# Nanobody variants against a DUF309 domain-containing protein

The target is a DUF309 domain-containing protein from Nitratiruptoraceae.

Target sequence: MKALQEFIDLIKKEQFYEAHEVLEEIWFPRRKSKDVYILVLKGFINASVALELRRLGRVENAKKVWQNYLKYKVLINECKEPFFERTAKFLDSCYDKYLS

Starting nanobody, numbered sequentially rather than by an antibody scheme: EVQLVESGGGLVQPGGSLRLSCAASGFTFSFETYGWFRQAPGQEREFVAWIGLSGRKTYYSDSAKGRFTISRDNAKNTVYLQMNSLKPEDTGVYFCAKGLSLEHINSPLASWGQGTQVTVSS

A model of the two together, with the target as the first chain:
């Protein structure tokens, strides 16, 4: 999915705010859906918001918001979206780099 | 600490226009997005519009799309809602809100103004 590649590319550039906007645009029209696909996107949005909070020095809030990503990440096993697993592995490496 | 103060509400005839302002004051975090919600008597607060950090991304409820325009002036820490073609069903208290993102508006990190009354009388 092109949006997930753009999301990853922006995070690599440390443009965390812009990264969350890419996925937010997809999430918003379907934001009330309980579809696992949308819930996983919501999780990825939370990960990028957490990284932005860390960049702003709000470490405690960043870790709390990261927990929301972890909550939705487990749903990836219920999706048939190969980019979701790749995106999650990338985000988990970002945790080690920025939040650990 | 951010304080949000709404202004610009009032009584207007159907078809009329109003411009709401929301002034943010106090310490302001650099990662801030804003929006408008409204509440009619006896109803839950409902989403109207949201604007991202740079003003480039905007979101509207179905009822607001095409009639309302959200904007922000980051130099003045002010958010605006231009409301055109107003209808009686637009009547309610309009609240300015600030949050990390629209997804997080129900979080304790969100801030809300006290609201400004908009009345569209038939």
């Amino acid at each position: 999915m092109k949006a997930l590649q753009e999301f990853i590319d922006l995070i690599k550039k440390e443009q965390f705010y812009e990264a969350h906007e890419v996925l937010e645009e997809i999430w918003f029209p379907r934001r009330k859906s309980k579809d696992v696909y949308i819930l996983v996107l919501k999780g990825f949005i939370n990960a990028s918001v957490a990284l932005e909070l860390r960049r702003l020095g709000r470490v405690e809030n960043a870790k709390k918001v990261w927990q929301n990503y972890l909550k939705y990440k487990v749903l990836i096993n219920e999706c048939k979206e190969p980019f979701f697993e790749r995106t999650a592995k990338f985000l988990d490496s970002c945790y080690d780099k920025y939040l650990s | 600490e951010v304080q949000l103060v709404e202004s610009g509400g009032g009584l207007v005839q159907p078809g009329g226009s109003l411009r709401l302002s929301c002034a943010a004051s106090g310490f302001t975090f650099s990662f801030e997005t804003y929006g408008w919600f409204r509440q009619a008597p006896g109803q839950e607060r409902e989403f109207v519009a949201w604007i991202g950090l740079s003003g480039r991304k905007t979101y509207y409820s179905d009822s607001a799309k095409g009639r309302f325009t959200i904007s922000r002036d980051n130099a003045k820490n002010t958010v605006y809602l231009q409301m055109n073609s107003l209808k009686p069903e637009d009547t309610g208290v309009y609240f300015c809100a600030k949050g990390l993102s629209l997804e997080h508006i129900n979080s304790p990190l969100a801030s809300w103004g006290q609201g400004t009354q908009v009345t569209v009388s038939s």

Every structure and binding outcome here is a prediction drawn from a modelled interface, not a measurement.

## The side facing target E25 and F28

Trial 1 applies K57H to the starting design, and the predicted call is worse. In CDR2 of the binder, K57 lies against target E21 and E25 and forms a salt bridge with E25. With histidine there, the binder cannot be placed on the target reliably. Histidine is shorter than lysine and mostly uncharged at neutral pH, so it is probably a poor partner for this acidic patch.

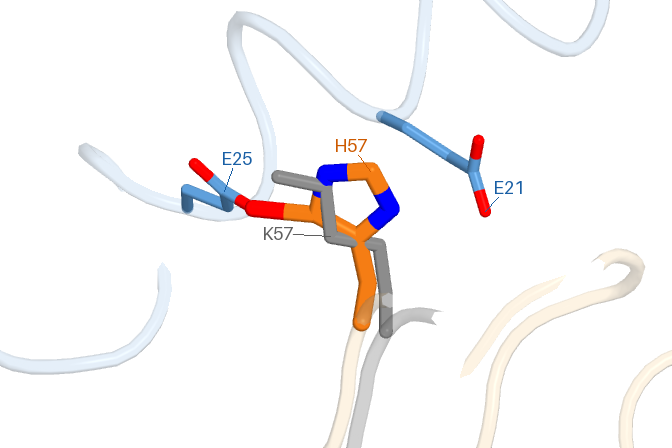
K57H beside target E21 and E25, with the old side chain in gray, the new one in orange and target residues in blue. The close-ups each come from a single predicted structure, whose polar contacts are dashed; a bond that most other predictions lack is treated as absent in the text.

Trial 2 is R56Y, and with it applied, binding is expected to be maintained. Although this CDR2 position adjoins the binder's K57, neither arginine nor tyrosine keeps a lasting contact with the target, which may be why its charge is dispensable. A tie does not replace the best design so far, so the edit is set aside.

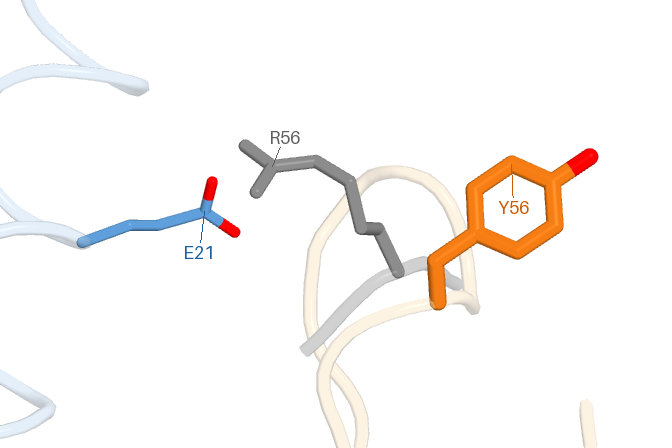
R56Y, shown with target E21.

In trial 3, L102Y gives a binder predicted to be equivalent to the best design so far. The CDR3 leucine rests on target F28. Tyrosine keeps that contact, extends to target W27 and R31, and forms hydrogen bonds to R31 and, through the backbone, to target E24. These additions bring no evident benefit, perhaps because polar groups must give up bonds to water to make them. The binder keeps L102.

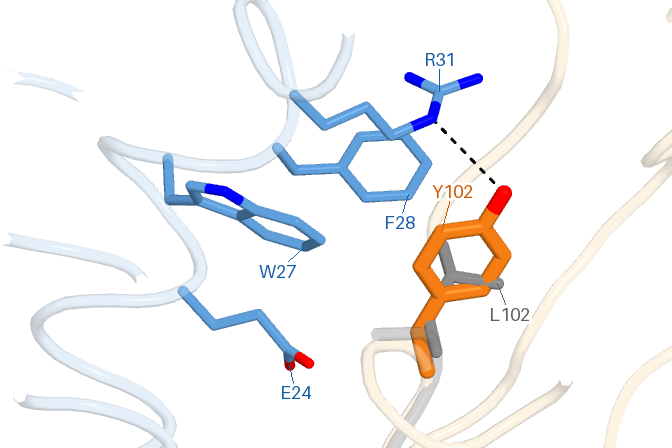
L102Y, shown with target E24, W27, F28 and R31.

Trial 4, K57S, is flagged for lower predicted affinity. No dependable model of the complex emerges, so the new contacts are unknown. Serine, however, has neither the reach nor the charge that lets lysine pair with target E25. Taken with K57H, this suggests that a long, positive side chain matters here, and K57 stays.

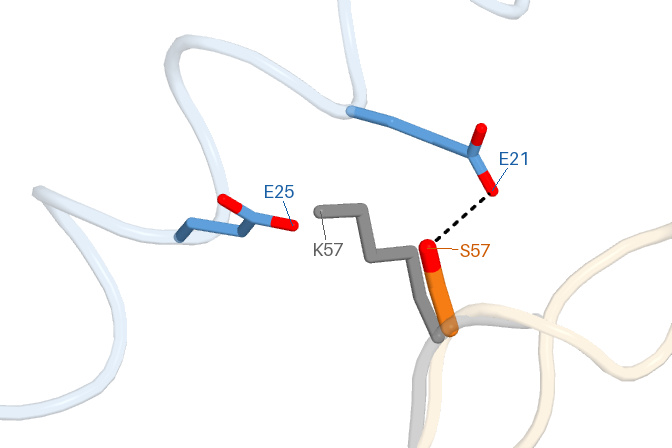
K57S, shown with target E21 and E25.

## CDR1 and CDR2 around target Y17, E24 and L56

Under S30F, in trial 5, computed affinity goes down. The binder's S30, in CDR1, has no persistent contact with the target, and the phenylalanine variant has no trustworthy bound arrangement. The contacts therefore do not explain the loss. The edit is dropped.

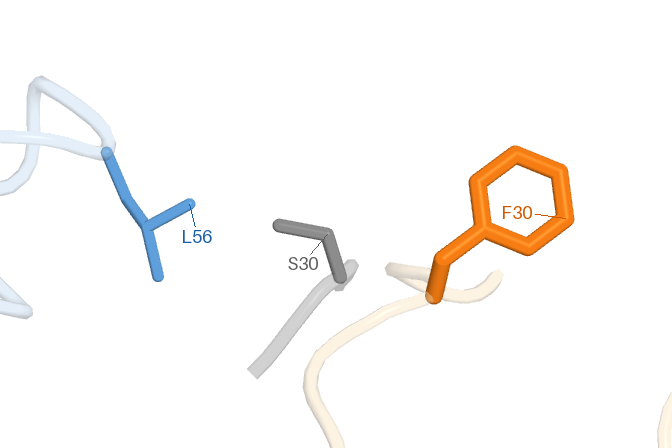
S30F, shown with target L56.

For trial 6, G52L, the prediction is worse binding. This CDR2 glycine only grazes target Y17, and with leucine the binder's placement becomes uncertain. Glycine fits tight spaces and allows backbone angles that other residues resist, so leucine may either crowd the site or distort the loop. The binder retains G52.

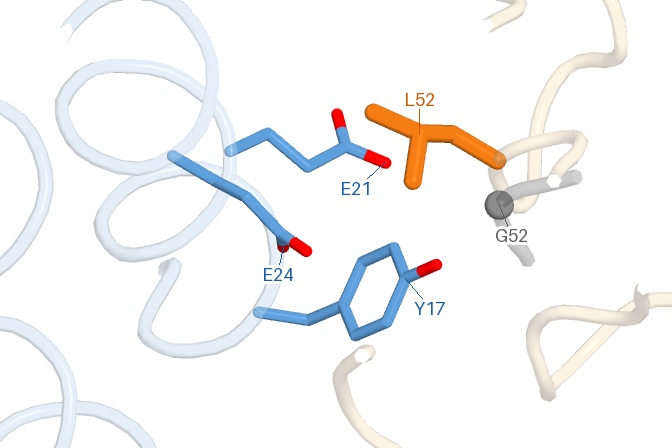
G52L, shown with target Y17, E21 and E24.

With T33S applied in trial 7, binding is predicted to be enhanced. The CDR1 threonine leans against target Y17, whereas serine forms a hydrogen bond to it. Both side chains carry a hydroxyl, and removing threonine's methyl group plausibly lets that hydroxyl turn toward its partner. T33S is carried forward into the best design so far.

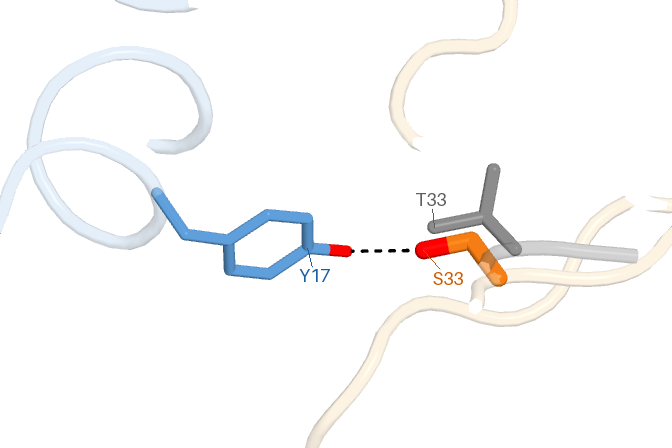
T33S, shown with target Y17.

Trial 8 adds Y59F, which makes a poorer predicted binder than the best design so far. In this comparison, the CDR2 tyrosine touches target E24 and F28 and forms a hydrogen bond to E24. Phenylalanine touches both, as well as target E25, but cannot make that bond. Backbone hydrogen bonds appear from binder L100 to target H20 and from binder L102 to target E24, without making up the difference. The hydroxyl seems useful on this acidic surface, although its bond is not present in every model. Y59 stays.

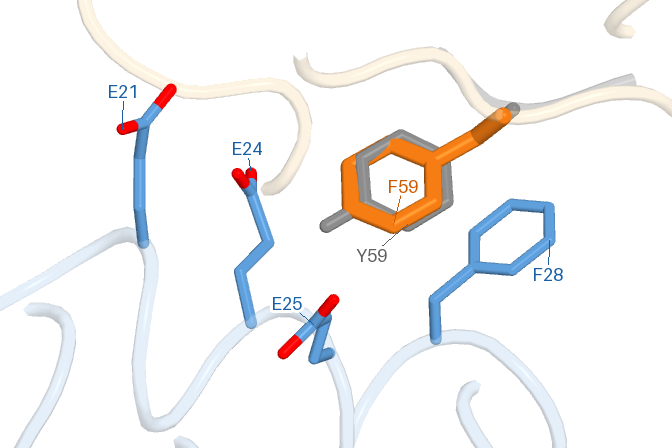
Y59F, shown with target E21, E24, E25 and F28.

Trial 9, L53R, registers a large rise in predicted affinity. Both residues at this CDR2 position lie against target Y17 and make a backbone hydrogen bond to it. Arginine also forms a salt bridge with target E52, and binder F31 settles against target L56. The new charge pair probably accounts for much of the gain, outweighing any repulsion from the nearby target R55. L53R joins T33S in the best design so far.

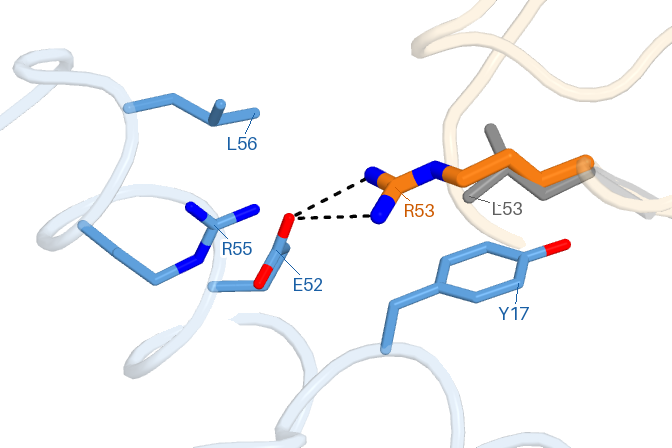
L53R, shown with target Y17, E52, R55 and L56.

## CDR3 and the aromatic residues of CDR1 and CDR2

Under L100W, in trial 10, predicted affinity falls steeply. The CDR3 leucine sits against target L53 and L56, a match of aliphatic side chains. Tryptophan instead meets target F16, Y17, V49 and E52, with a backbone hydrogen bond to H20. Meanwhile, binder F31 leaves target L56, and the salt bridges from binder E32 to target R58 and from binder R53 to target E52 disappear. The large ring appears to make room for itself at its neighbours' expense, and the edit is not kept.

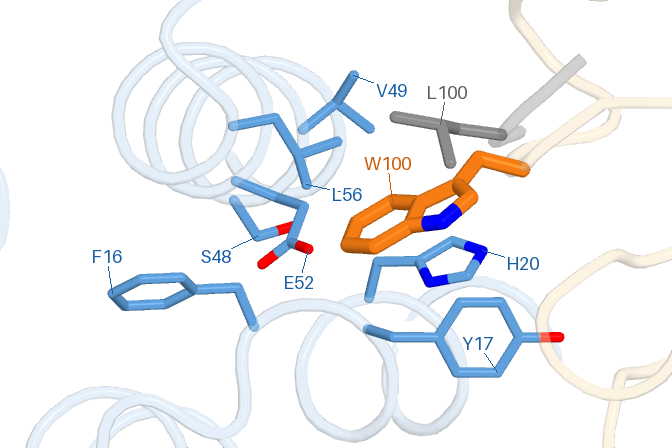
L100W, shown with target F16, Y17, H20, S48, V49, E52 and L56.

Trial 11 is E103A, and the computed call is no real difference. The CDR3 glutamate contacts target W27 and K42, forming a salt bridge with the lysine. Alanine gives up that bridge and touches target W27 and I45, while binder L100 picks up target V49 and E52. Either the bridge contributes little overall or the new packing offsets its loss. E103 remains in place.

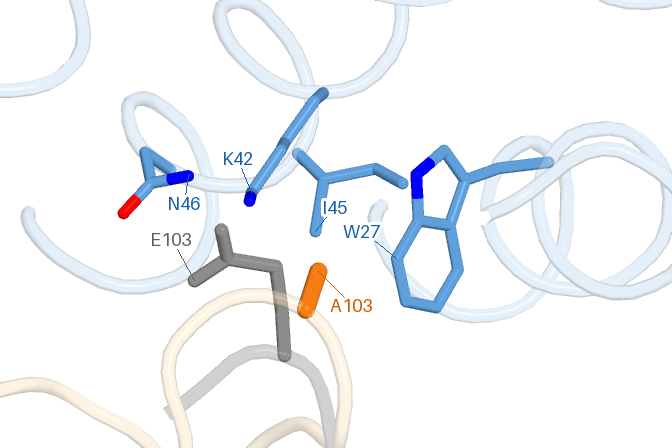
E103A, shown with target W27, K42, I45 and N46.

With Y59N applied in trial 12, modelled binding is reduced. The binder's tyrosine spans target E24, E25 and F28, but asparagine reaches only F28. Binder E32 also loses its salt bridge to target R58, and binder L102 loses contact with target W27. Read alongside Y59F, this suggests that neither a small polar group nor a bare ring replaces tyrosine, which is retained.

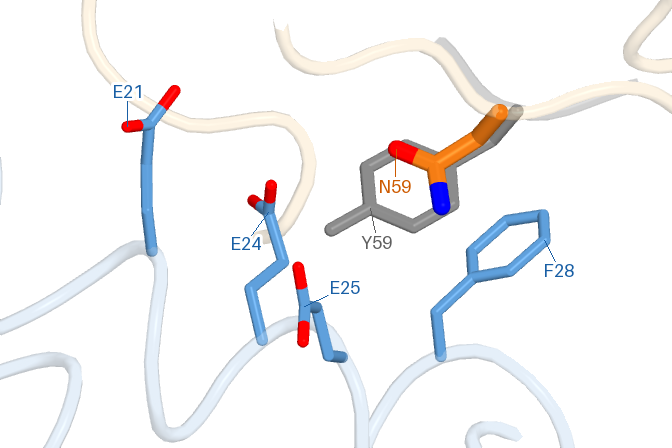
Y59N, shown with target E21, E24, E25 and F28.

In trial 13, Y59R is predicted to make a far poorer binder than the best design so far. Locally the chemistry looks attractive, since arginine forms salt bridges with target E24 and E25 and still touches F28. Elsewhere, though, binder S33 loses its hydrogen bond to target Y17, and binder H104 loses both its hydrogen bond and its packing with target N46. Satisfying the new charge pairs may shift the whole binder, at a cost that added packing by its L100 and S101 does not repay. Y59 again stays.

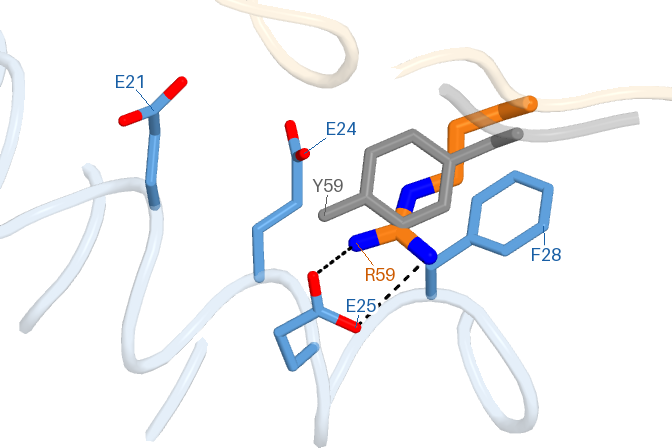
Y59R, shown with target E21, E24, E25 and F28.

Trial 14, P108Y, reads as flat in predicted affinity. The CDR3 proline has no consistent partner on the target. Tyrosine reaches target K64, but binder H104 loses its contact with target V65. These changes may cancel, or both may be minor. The edit is not carried forward.

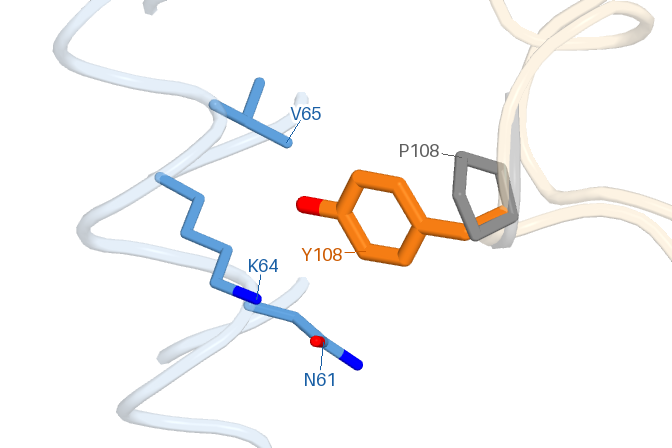
P108Y, shown with target N61, K64 and V65.

Under F31Y, in trial 15, expected affinity holds steady. Either ring at this CDR1 position rests against target L56, and the added hydroxyl finds no new partner. The shared aromatic ring seems to supply what the site needs, and the binder keeps F31.

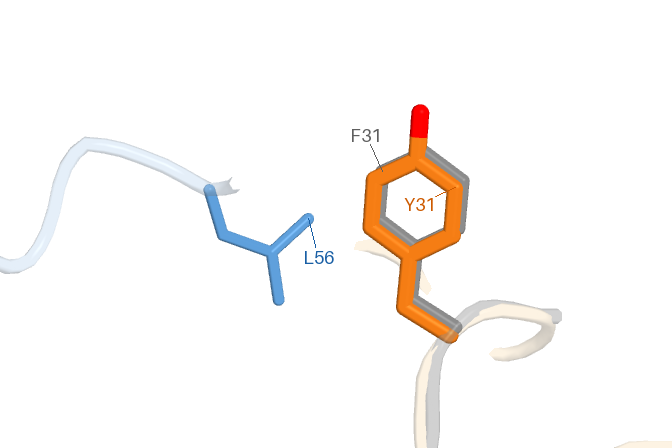
F31Y, shown with target L56.

## The target surface from K42 to V65

For trial 16, H104L, the predicted call is better. The CDR3 histidine contacts target N46, V49 and V65 and forms a hydrogen bond to N46. Leucine touches the same residues without that bond, while binder L100 gains contact with target V49 and binder S101 with target H20. A nonpolar side chain probably suits the valines well enough to outweigh the lost bond. H104L is carried forward with T33S and L53R.

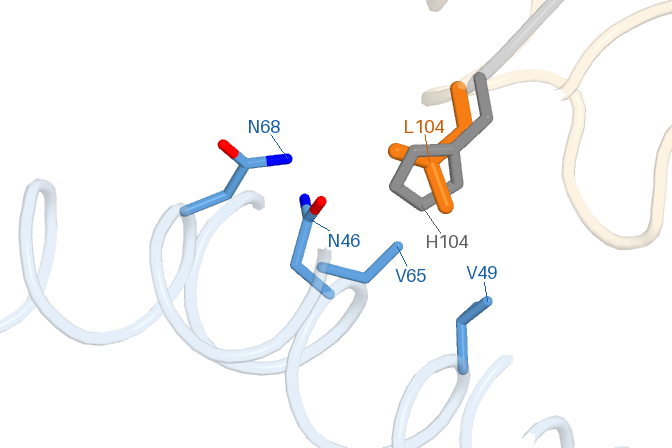
H104L, shown with target N46, V49, V65 and N68.

With R53S applied in trial 17, binding is expected to be greatly reduced. Serine preserves the packing and the backbone hydrogen bond with target Y17, but the salt bridge to target E52 is gone. Binder F31 and L100 also part from target L56, and binder S101 from target H20. Leucine and serine both engage Y17, yet each ranks far below arginine, which points to the E52 pairing as the likely difference. R53 is retained.

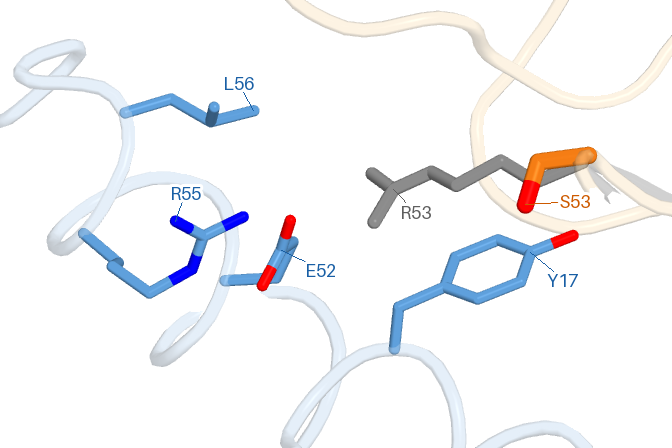
R53S, shown with target Y17, E52, R55 and L56.

Trial 18 introduces L104W, giving a much poorer predicted binder than the best design so far. Tryptophan still meets target V49 and V65 but lacks leucine's contact with target N46. That change alone hardly explains so large a loss. One possibility is that a site able to hold histidine or leucine cannot comfortably seat the broader indole ring. L104 stays.

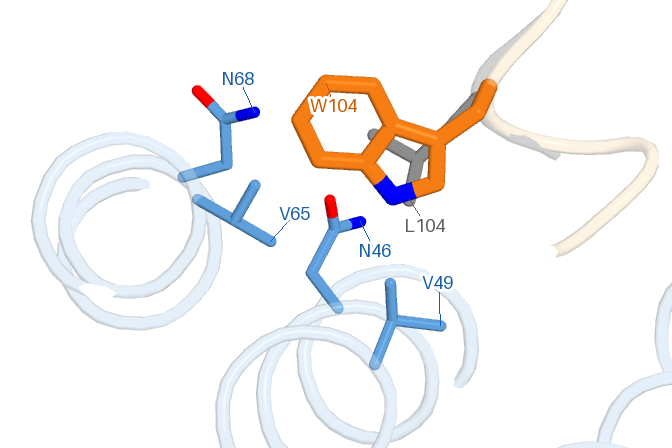
L104W, shown with target N46, V49, V65 and N68.

Trial 19, E103F, is flagged for a large drop in computed affinity. Here the glutamate touches target W27, K42 and I45, with a salt bridge to K42 and a hydrogen bond to N46. Phenylalanine keeps the packing and adds target E24, but makes neither polar bond. The rest of CDR3 rearranges: binder L102 loses target W27 and its backbone bond to E24, binder L100 loses target V49, and binder S101 gains V49 and a hydrogen bond to target H20. Because alanine is tolerated, albeit before H104L, bulk is a likelier cause than lost charge. The edit is dropped.

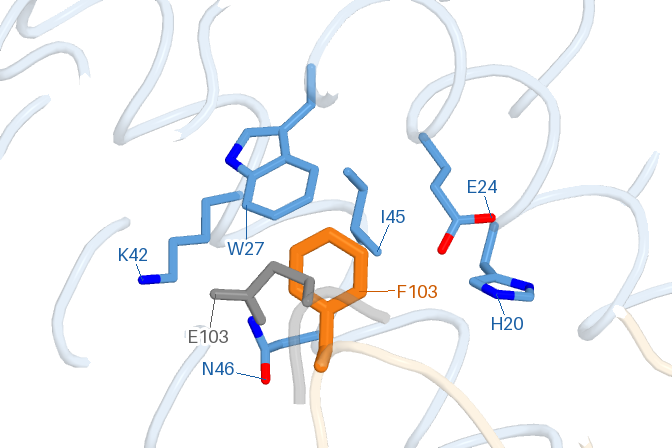
E103F, shown with target H20, E24, W27, K42, I45 and N46.

## The whole interface

The best design overall is T33S+L53R+H104L. It ranks far above the start in predicted binding, and its interface is modelled with confidence.

Final sequence: EVQLVESGGGLVQPGGSLRLSCAASGFTFSFESYGWFRQAPGQEREFVAWIGRSGRKTYYSDSAKGRFTISRDNAKNTVYLQMNSLKPEDTGVYFCAKGLSLELINSPLASWGQGTQVTVSS

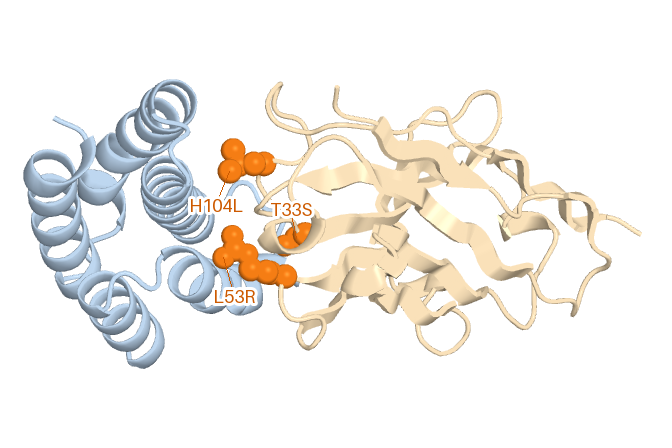
The final complex, with the target in pale blue, the binder in pale orange and the side chains that differ from the start as orange spheres.

In CDR1 and CDR2, the predictions favor small residues beside target Y17: serine at binder position 33 and glycine at 52. They favor long, positive side chains at binder positions 53 and 57, where arginine pairs with target E52 and lysine with target E25. At binder position 59, tyrosine is preferred, apparently because it offers both a ring and a hydroxyl to the surface formed by target E24, E25 and F28.

In CDR3, they favor medium-sized nonpolar side chains, with binder L100 against target V49, L53 and L56, and binder L104 against target N46, V49 and V65. The binder has more latitude at position 102, which accepts leucine or tyrosine, and at 103, which accepts glutamate or alanine. Tyrosine makes little difference at its positions 31, 56 and 108.

The predictions argue against large aromatic residues at binder positions 30, 100, 103 and 104, against added bulk at 52, and against removing the positive charge at 53 or 57. They also disfavor arginine at 59, despite its salt bridges, so a new contact is best judged together with the contacts it displaces.